A tryptophan on a strand of the target, a YjcQ family protein from Faecalibaculum rodentium, lay where the heavy (VH) and light (VL) variable domains of an antibody Fv met its surface. All structures and outcomes described here were predicted by a model, and none was measured.

The target sequence was: MYRKRKGSKSMAKDDYFVLVYKVLSYLYACLKKGKDVTPEMLDRHGPIFQGVPEKYYVYIFRNLIDGKYIKGPFIAEYEDKTEVWKVDESTITPEGISYLMDNSTIEKVKQFLKDIKDVVPGI

The starting Fv was: VH: QVQLKESGPGLVAPSQSLSITCTVSGFSLTSSYVHWVRQPPGKGLEWLGIIDPQGNTLYDSALMSRLSISKDNSKSQVFLKMNSLQSTDTAMYYCASNGGSKNPRLKYWGQGTLVTVSA VL: DVLMTQTPLSLPVSLGDQASISCRSSQILQYSGGTNYLEWYLQKPGQSPKLLIYKASNRASGVPDRFSGSGSGTDFTLKISGVEAEDLGVYYCFQNFHPPPTFGGGTQLEIK

Predicted complex (target, then binder):
Amino acid sequence: MYRKRKGSKSMAKDDYFVLVYKVLSYLYACLKKGKDVTPEMLDRHGPIFQGVPEKYYVYIFRNLIDGKYIKGPFIAEYEDKTEVWKVDESTITPEGISYLMDNSTIEKVKQFLKDIKDVVPGI
Amino acid sequence: QVQLKESGPGLVAPSQSLSITCTVSGFSLTSSYVHWVRQPPGKGLEWLGIIDPQGNTLYDSALMSRLSISKDNSKSQVFLKMNSLQSTDTAMYYCASNGGSKNPRLKYWGQGTLVTVSA
Amino acid sequence: DVLMTQTPLSLPVSLGDQASISCRSSQILQYSGGTNYLEWYLQKPGQSPKLLIYKASNRASGVPDRFSGSGSGTDFTLKISGVEAEDLGVYYCFQNFHPPPTFGGGTQLEIK
Repeated sequence: MYRKRKGSKSMAKDDYFVLVYKVLSYLYACLKKGKDVTPEMLDRHGPIFQGVPEKYYVYIFRNLIDGKYIKGPFIAEYEDKTEVWKVDESTITPEGISYLMDNSTIEKVKQFLKDIKDVVPGI
Repeated sequence: QVQLKESGPGLVAPSQSLSITCTVSGFSLTSSYVHWVRQPPGKGLEWLGIIDPQGNTLYDSALMSRLSISKDNSKSQVFLKMNSLQSTDTAMYYCASNGGSKNPRLKYWGQGTLVTVSA
Repeated sequence: DVLMTQTPLSLPVSLGDQASISCRSSQILQYSGGTNYLEWYLQKPGQSPKLLIYKASNRASGVPDRFSGSGSGTDFTLKISGVEAEDLGVYYCFQNFHPPPTFGGGTQLEIK
């Protein structure tokens, strides 16, 4: 079913924009605190993605990389699968920061950042 | 017919920079990966880095602070730059690609260009 | 980085012999119990490397049937049945499954 106008509807935890903003918010927090990315945080089965389908995980990173919102990871396309390499070397770009600041999904991101403060000291 | 050809400076002084051009034909750089590989004289193959169809790059971790790969799609050229050369950078330098396929396999290789780092 | 260990370093053979070259990786190269992302290359004297085998066991176009690849996970083998003089050179295994892609140290095939 579609949703009503004037959304009071919460976004699904696997919604594209929710996942993108969680990734960007996490990377921005790491950048601001001078912290290295924790590999588990960006893993497909980790706190952000929570086991989303592999194709969706790749899709999100492809758009982040090709859209220049992040740098570091590299996508290797094979005949029968696609891999995202060097996820733990992800860095948010100025374009990613601008995108993050320009979005009304901030309330979902604020709760996520509160939930992960024990994992990323100093957030 | 897929072809790759490296063109480099030959002899370079220590501490200087290396620039090598890989000119490709028979396929488009907008749809392919290109690798750089080197081989010191009498030694094995050493992977250096890769550039994807959109221009994203990945480098060998030990060399990444000195390496840069870029390309010009309209000229069908891929560029390797390496800074702060030392004698241990003397090697045959190759570019390689799967030739018009996104698969990052090294199916087609250039003939290589020798770069000697010598005072 | 994935370490690719080849044995032997040098392999002298007589024409017509079978040659066997081992490659062992420090990490599993097999995707979900399926495809093994391991390649073999031959570099003849004075030439660029040439792809022989991909996905551990698939011969590249134009590669003679006497070349065969096998193995899975971390343990791979290239076999050459009936070695010919044109097989002289250095054989490299290569993985491009874990970043960064890495080559083995090479095996020199020498004709006695």

Residues were numbered sequentially along each chain, not by an antibody convention, and every binder residue carries the prefix VH or VL. On the target, the tryptophan, Trp85, shared a stretch of strands with Phe74, Glu77, Tyr78 and Lys81. Glu79 and Asp80 formed an acidic loop, and Ile65 and Asp66 belonged to a nearby helix. Each candidate carried one mutation and was compared with the current lead, initially the starting Fv.

The first candidate carried VH D52F, in CDR-H2, and its predicted binding fell far below that of the current lead. VH Asp52 had rested against target Phe74, close to the like charge of Asp66. Removing that repulsion might have seemed attractive, but the variant could not be placed reliably on the target. The ring may have been too bulky, although no dependable contacts were available to show this.

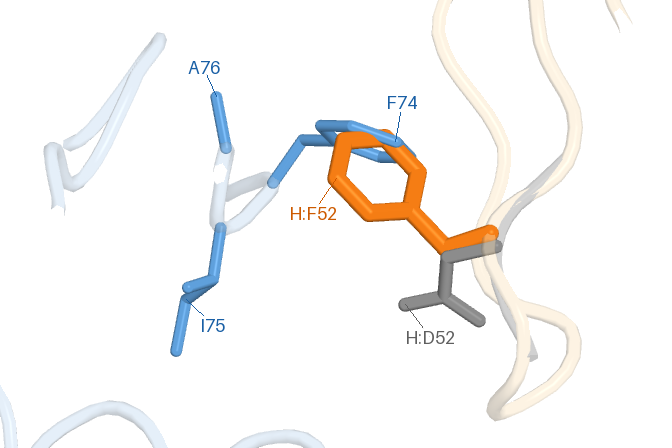
VH D52F, overlaid on the earlier design's pose, with the old side chain in gray, the new one in orange and target Phe74, Ile75 and Ala76 in blue. The close-ups each come from a single predicted structure, whose polar contacts are dashed; the text counts only contacts that most of the models share.

The VL K55R mutation, in CDR-L2, was predicted to be neutral for binding. The lysine had formed a salt bridge with target Glu79, whereas the arginine only grazed that residue. Keeping a positive charge near the acidic loop may have been sufficient.

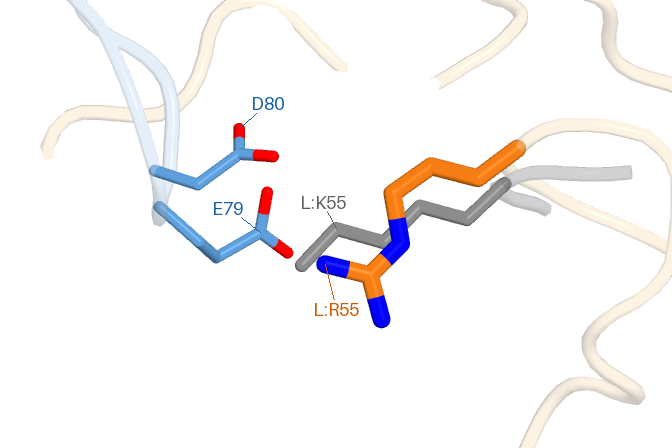
VL K55R beside target Glu79 and Asp80.

The modeled complex suggested that VL F97Y, in CDR-L3, left binding essentially unchanged. Both rings lay against target Lys81, and both residues made a backbone hydrogen bond with Trp85. The added hydroxyl found no evident partner, and the starting Fv remained the lead.

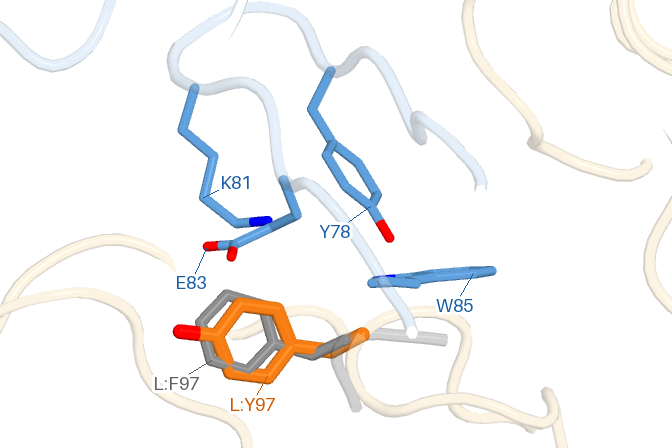
VL F97Y with target Tyr78, Lys81, Glu83 and Trp85.

According to the model, binding declined after VH Y33R, in CDR-H1. The tyrosine had leaned on target Phe74 and hydrogen-bonded to the backbone of Ile75 and Glu77. Arginine kept the Phe74 and Ile75 contacts and exchanged the Glu77 hydrogen bond for a salt bridge. A rigid aromatic ring probably suited Phe74 better than a flexible, charged chain did, and the mutation was discarded.

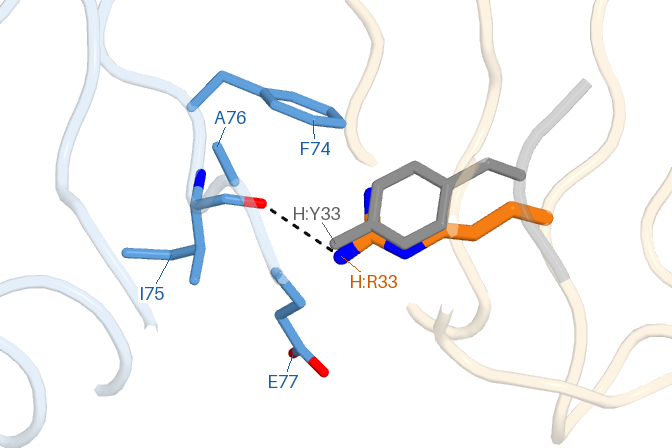
VH Y33R with target Phe74, Ile75, Ala76 and Glu77.

The VL Y37R mutation, in CDR-L1, was predicted to help binding. The tyrosine had contacted target Tyr78 and Lys81 and hydrogen-bonded to Asp80. Arginine stayed against Tyr78, formed a salt bridge with Asp80 and hydrogen-bonded to the Lys81 backbone. The gain plausibly came from meeting the acidic loop with a complementary charge, and this candidate became the current lead.

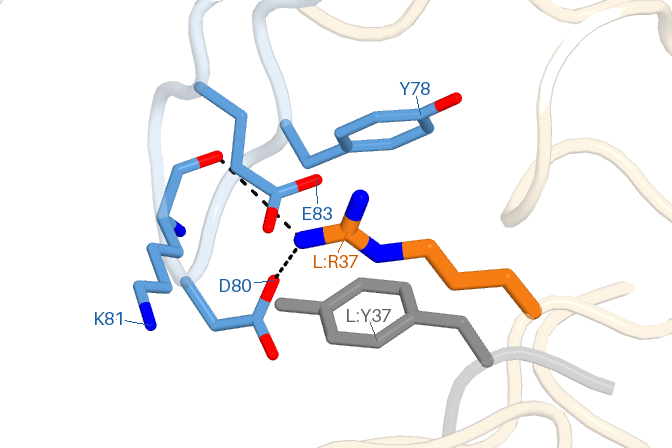
VL Y37R with target Tyr78, Asp80, Lys81 and Glu83.

In the modeled complex, VH P104I, in CDR-H3, tightened binding substantially. Proline had touched only target Tyr78, whereas isoleucine reached Ala76, Tyr78 and Trp85 and formed a main-chain hydrogen bond with the Glu77 backbone. Unlike proline, isoleucine has an amide hydrogen to donate, so the mutation may have both filled a hydrophobic patch and allowed the loop to pair with the strand. Relative to the lead, VH Tyr33 also gained a hydrogen bond to the Ile75 backbone, and both it and VH Lys102 came into contact with Glu77. The candidate, which retained VL Y37R, became the current lead.

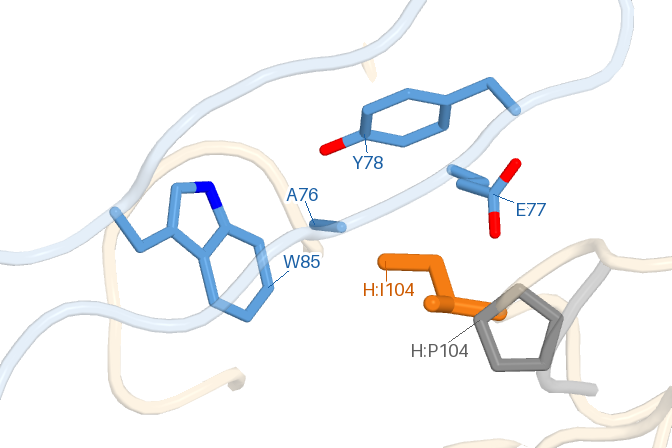
VH P104I with target Ala76, Glu77, Tyr78 and Trp85.

With VH I50F, in CDR-H2, predicted binding dropped sharply. The isoleucine had sat against target Phe74, and the model found no trustworthy arrangement for the variant complex. Aromatic rings often pair well, but this space may have been too tight for another ring.

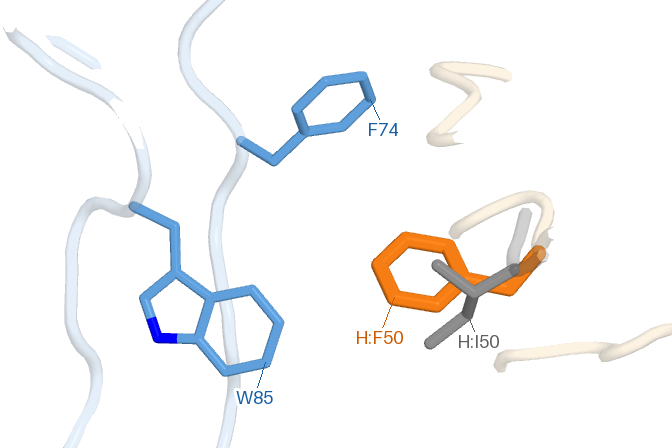
VH I50F with target Phe74 and Trp85.

The VH K102R mutation, in CDR-H3, was computed to make little difference to binding. Lysine had lain alongside target Glu77. Arginine kept that contact and added a salt bridge, but it also approached the positive charge of target Arg62. The attraction and repulsion may have cancelled, and the lead was unchanged.

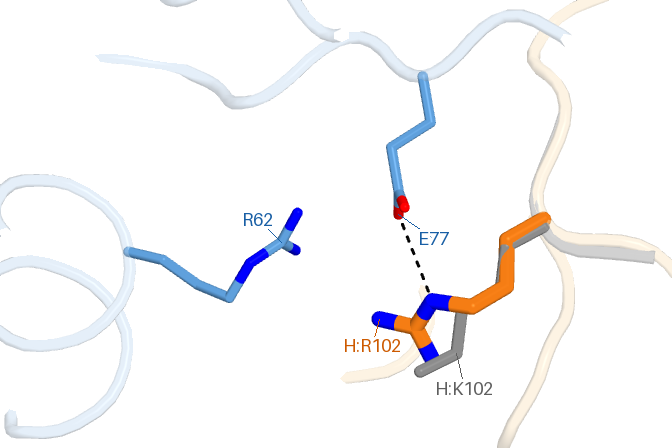
VH K102R with target Arg62 and Glu77.

The model indicated that VL P99A, in CDR-L3, neither tightened nor loosened binding. Alanine met target Trp85 and Lys86 as proline had, suggesting that a small nonpolar side chain was enough and that the proline ring was dispensable.

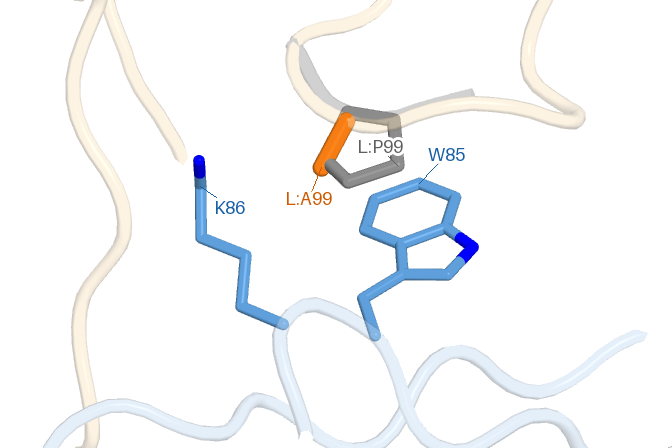
VL P99A with target Trp85 and Lys86.

Predicted binding held level after VL N96I, also in CDR-L3. The backbone hydrogen bond to target Tyr78 persisted, consistent with a bond that did not involve the binder's side chain. Isoleucine also reached Trp85, but this extra hydrophobic contact brought no clear benefit and was not carried forward.

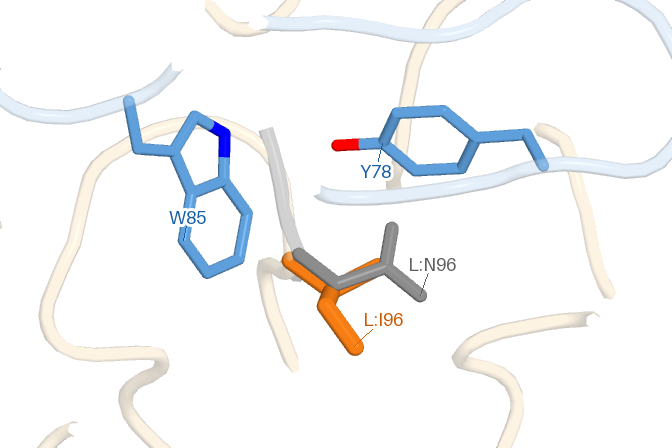
VL N96I with target Tyr78 and Trp85.

The VL P101F mutation, further along CDR-L3, was predicted to hurt binding severely. Phenylalanine touched target Trp85 as proline had, but contacts shifted across VH. There, VH Tyr33 lost its hydrogen bond to Glu77, VH Gln54 moved from Asp66 to Ile65, and VH Asn56 picked up Phe74 and the Pro73 backbone. VH Asp52 also drew away from Asp66. The large ring appeared to have pushed the Fv out of register.

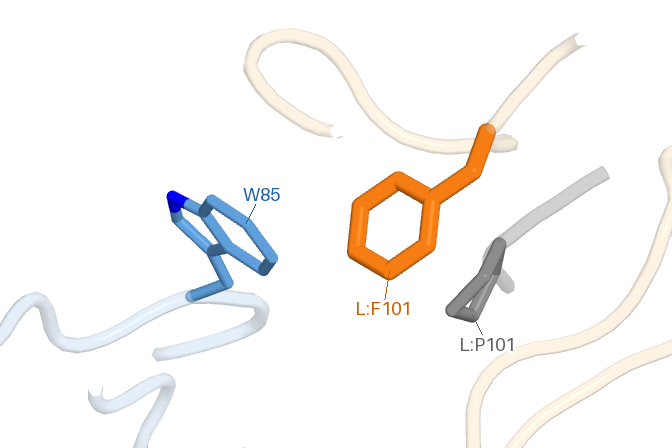
VL P101F beside target Trp85.

At the same position, the modeled complex suggested that VL P101V did not alter binding. Valine, which is close to proline in size, preserved the contact with target Trp85. This pointed to bulk, rather than loss of the proline, as the likely problem with phenylalanine. The lead kept its proline.

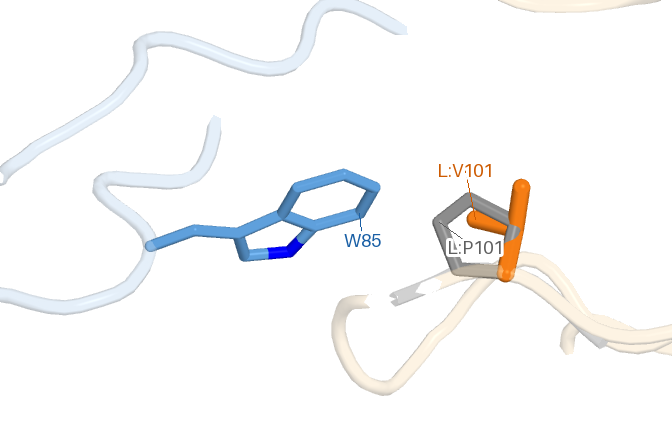
VL P101V beside target Trp85.

When VL K55R was tested on the current lead, predicted binding moved neither up nor down. In this background the lysine formed salt bridges with both target Glu79 and Asp80, while arginine lay against Glu79 and paired with it alone. As before, the exact pairing seemed to matter little between these two positive side chains.

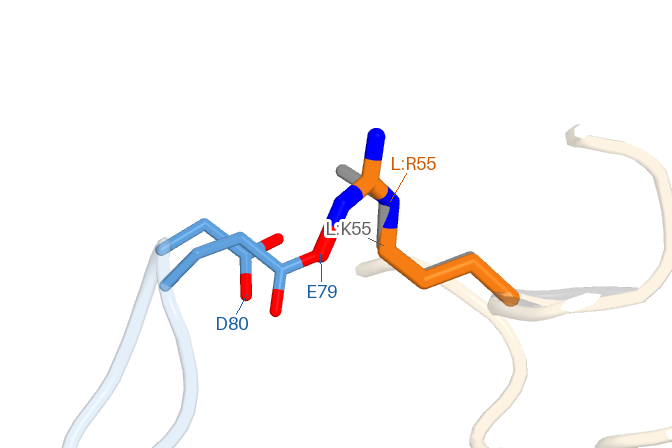
VL K55R with target Glu79 and Asp80.

The VH R105K mutation, in CDR-H3, was neutral for predicted binding. Lysine reproduced the arginine's salt bridge with target Glu79, which suggested that the charge counted for more than the shape of the group bearing it. The lead was retained.

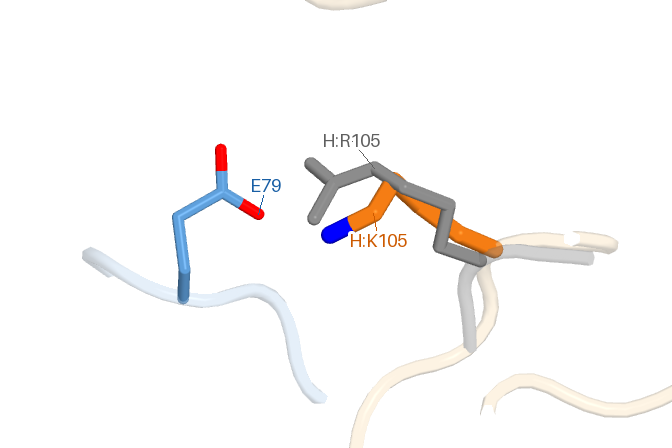
VH R105K beside target Glu79.

The modeled complex suggested that VL P99Q loosened binding. Glutamine still met target Trp85 and Lys86, while VH Asn56 lost its contact with Ile65. Since alanine had been tolerated, the longer, polar side chain may have fitted poorly beside the tryptophan and nudged the Fv, although the local contacts did not explain the decline. The mutation was discarded.

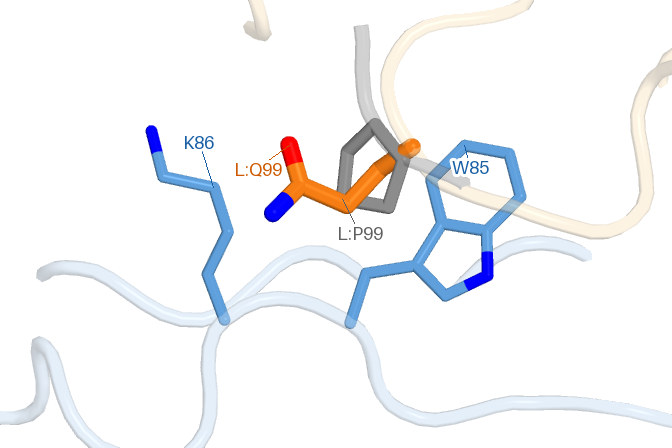
VL P99Q with target Trp85 and Lys86.

The best design overall therefore combined VL Y37R with VH P104I. Its interface was modeled with confidence, and its predicted binding was far better than that of the starting Fv.

Its sequences were: VH: QVQLKESGPGLVAPSQSLSITCTVSGFSLTSSYVHWVRQPPGKGLEWLGIIDPQGNTLYDSALMSRLSISKDNSKSQVFLKMNSLQSTDTAMYYCASNGGSKNIRLKYWGQGTLVTVSA VL: DVLMTQTPLSLPVSLGDQASISCRSSQILQYSGGTNRLEWYLQKPGQSPKLLIYKASNRASGVPDRFSGSGSGTDFTLKISGVEAEDLGVYYCFQNFHPPPTFGGGTQLEIK

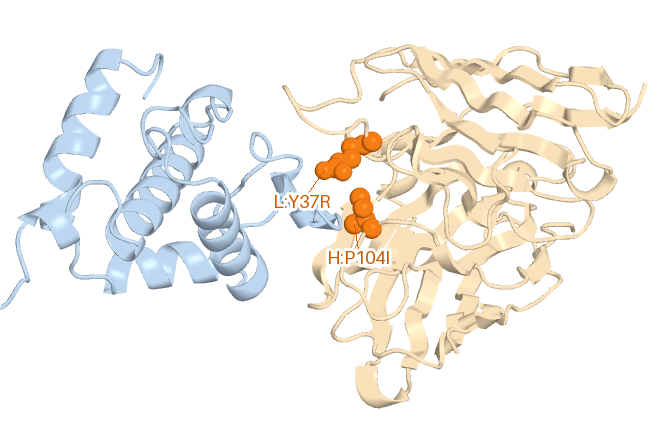
The whole final complex, with the target in pale blue, the Fv in pale orange and the side chains of VL Y37R and VH P104I as orange spheres.

Taken together, the predictions favored closely fitted nonpolar contacts along the target's strands and positive charge around its acidic loop. At VH position 104 they favored a branched hydrophobic residue that could reach Ala76, Tyr78 and Trp85 while pairing its backbone with Glu77. At VL position 37 they favored arginine, facing Asp80. Either lysine or arginine served at VL position 55 and VH position 105, near Glu79, and at VH position 102, beside Glu77. Around Phe74, the preferred residues were VH Tyr33, VH Ile50 and VH Asp52. Beside Trp85, compact nonpolar side chains sufficed: proline or alanine at VL position 99, and proline or valine at VL position 101. VL positions 96 and 97 contributed backbone hydrogen bonds and tolerated the substitutions tested.

The predictions weighed most heavily against phenylalanine at VH positions 50 and 52 and VL position 101, where room was probably limited. They also disfavored glutamine at VL position 99 and arginine at VH position 33, where a new salt bridge did not make up for the loss of the tyrosine.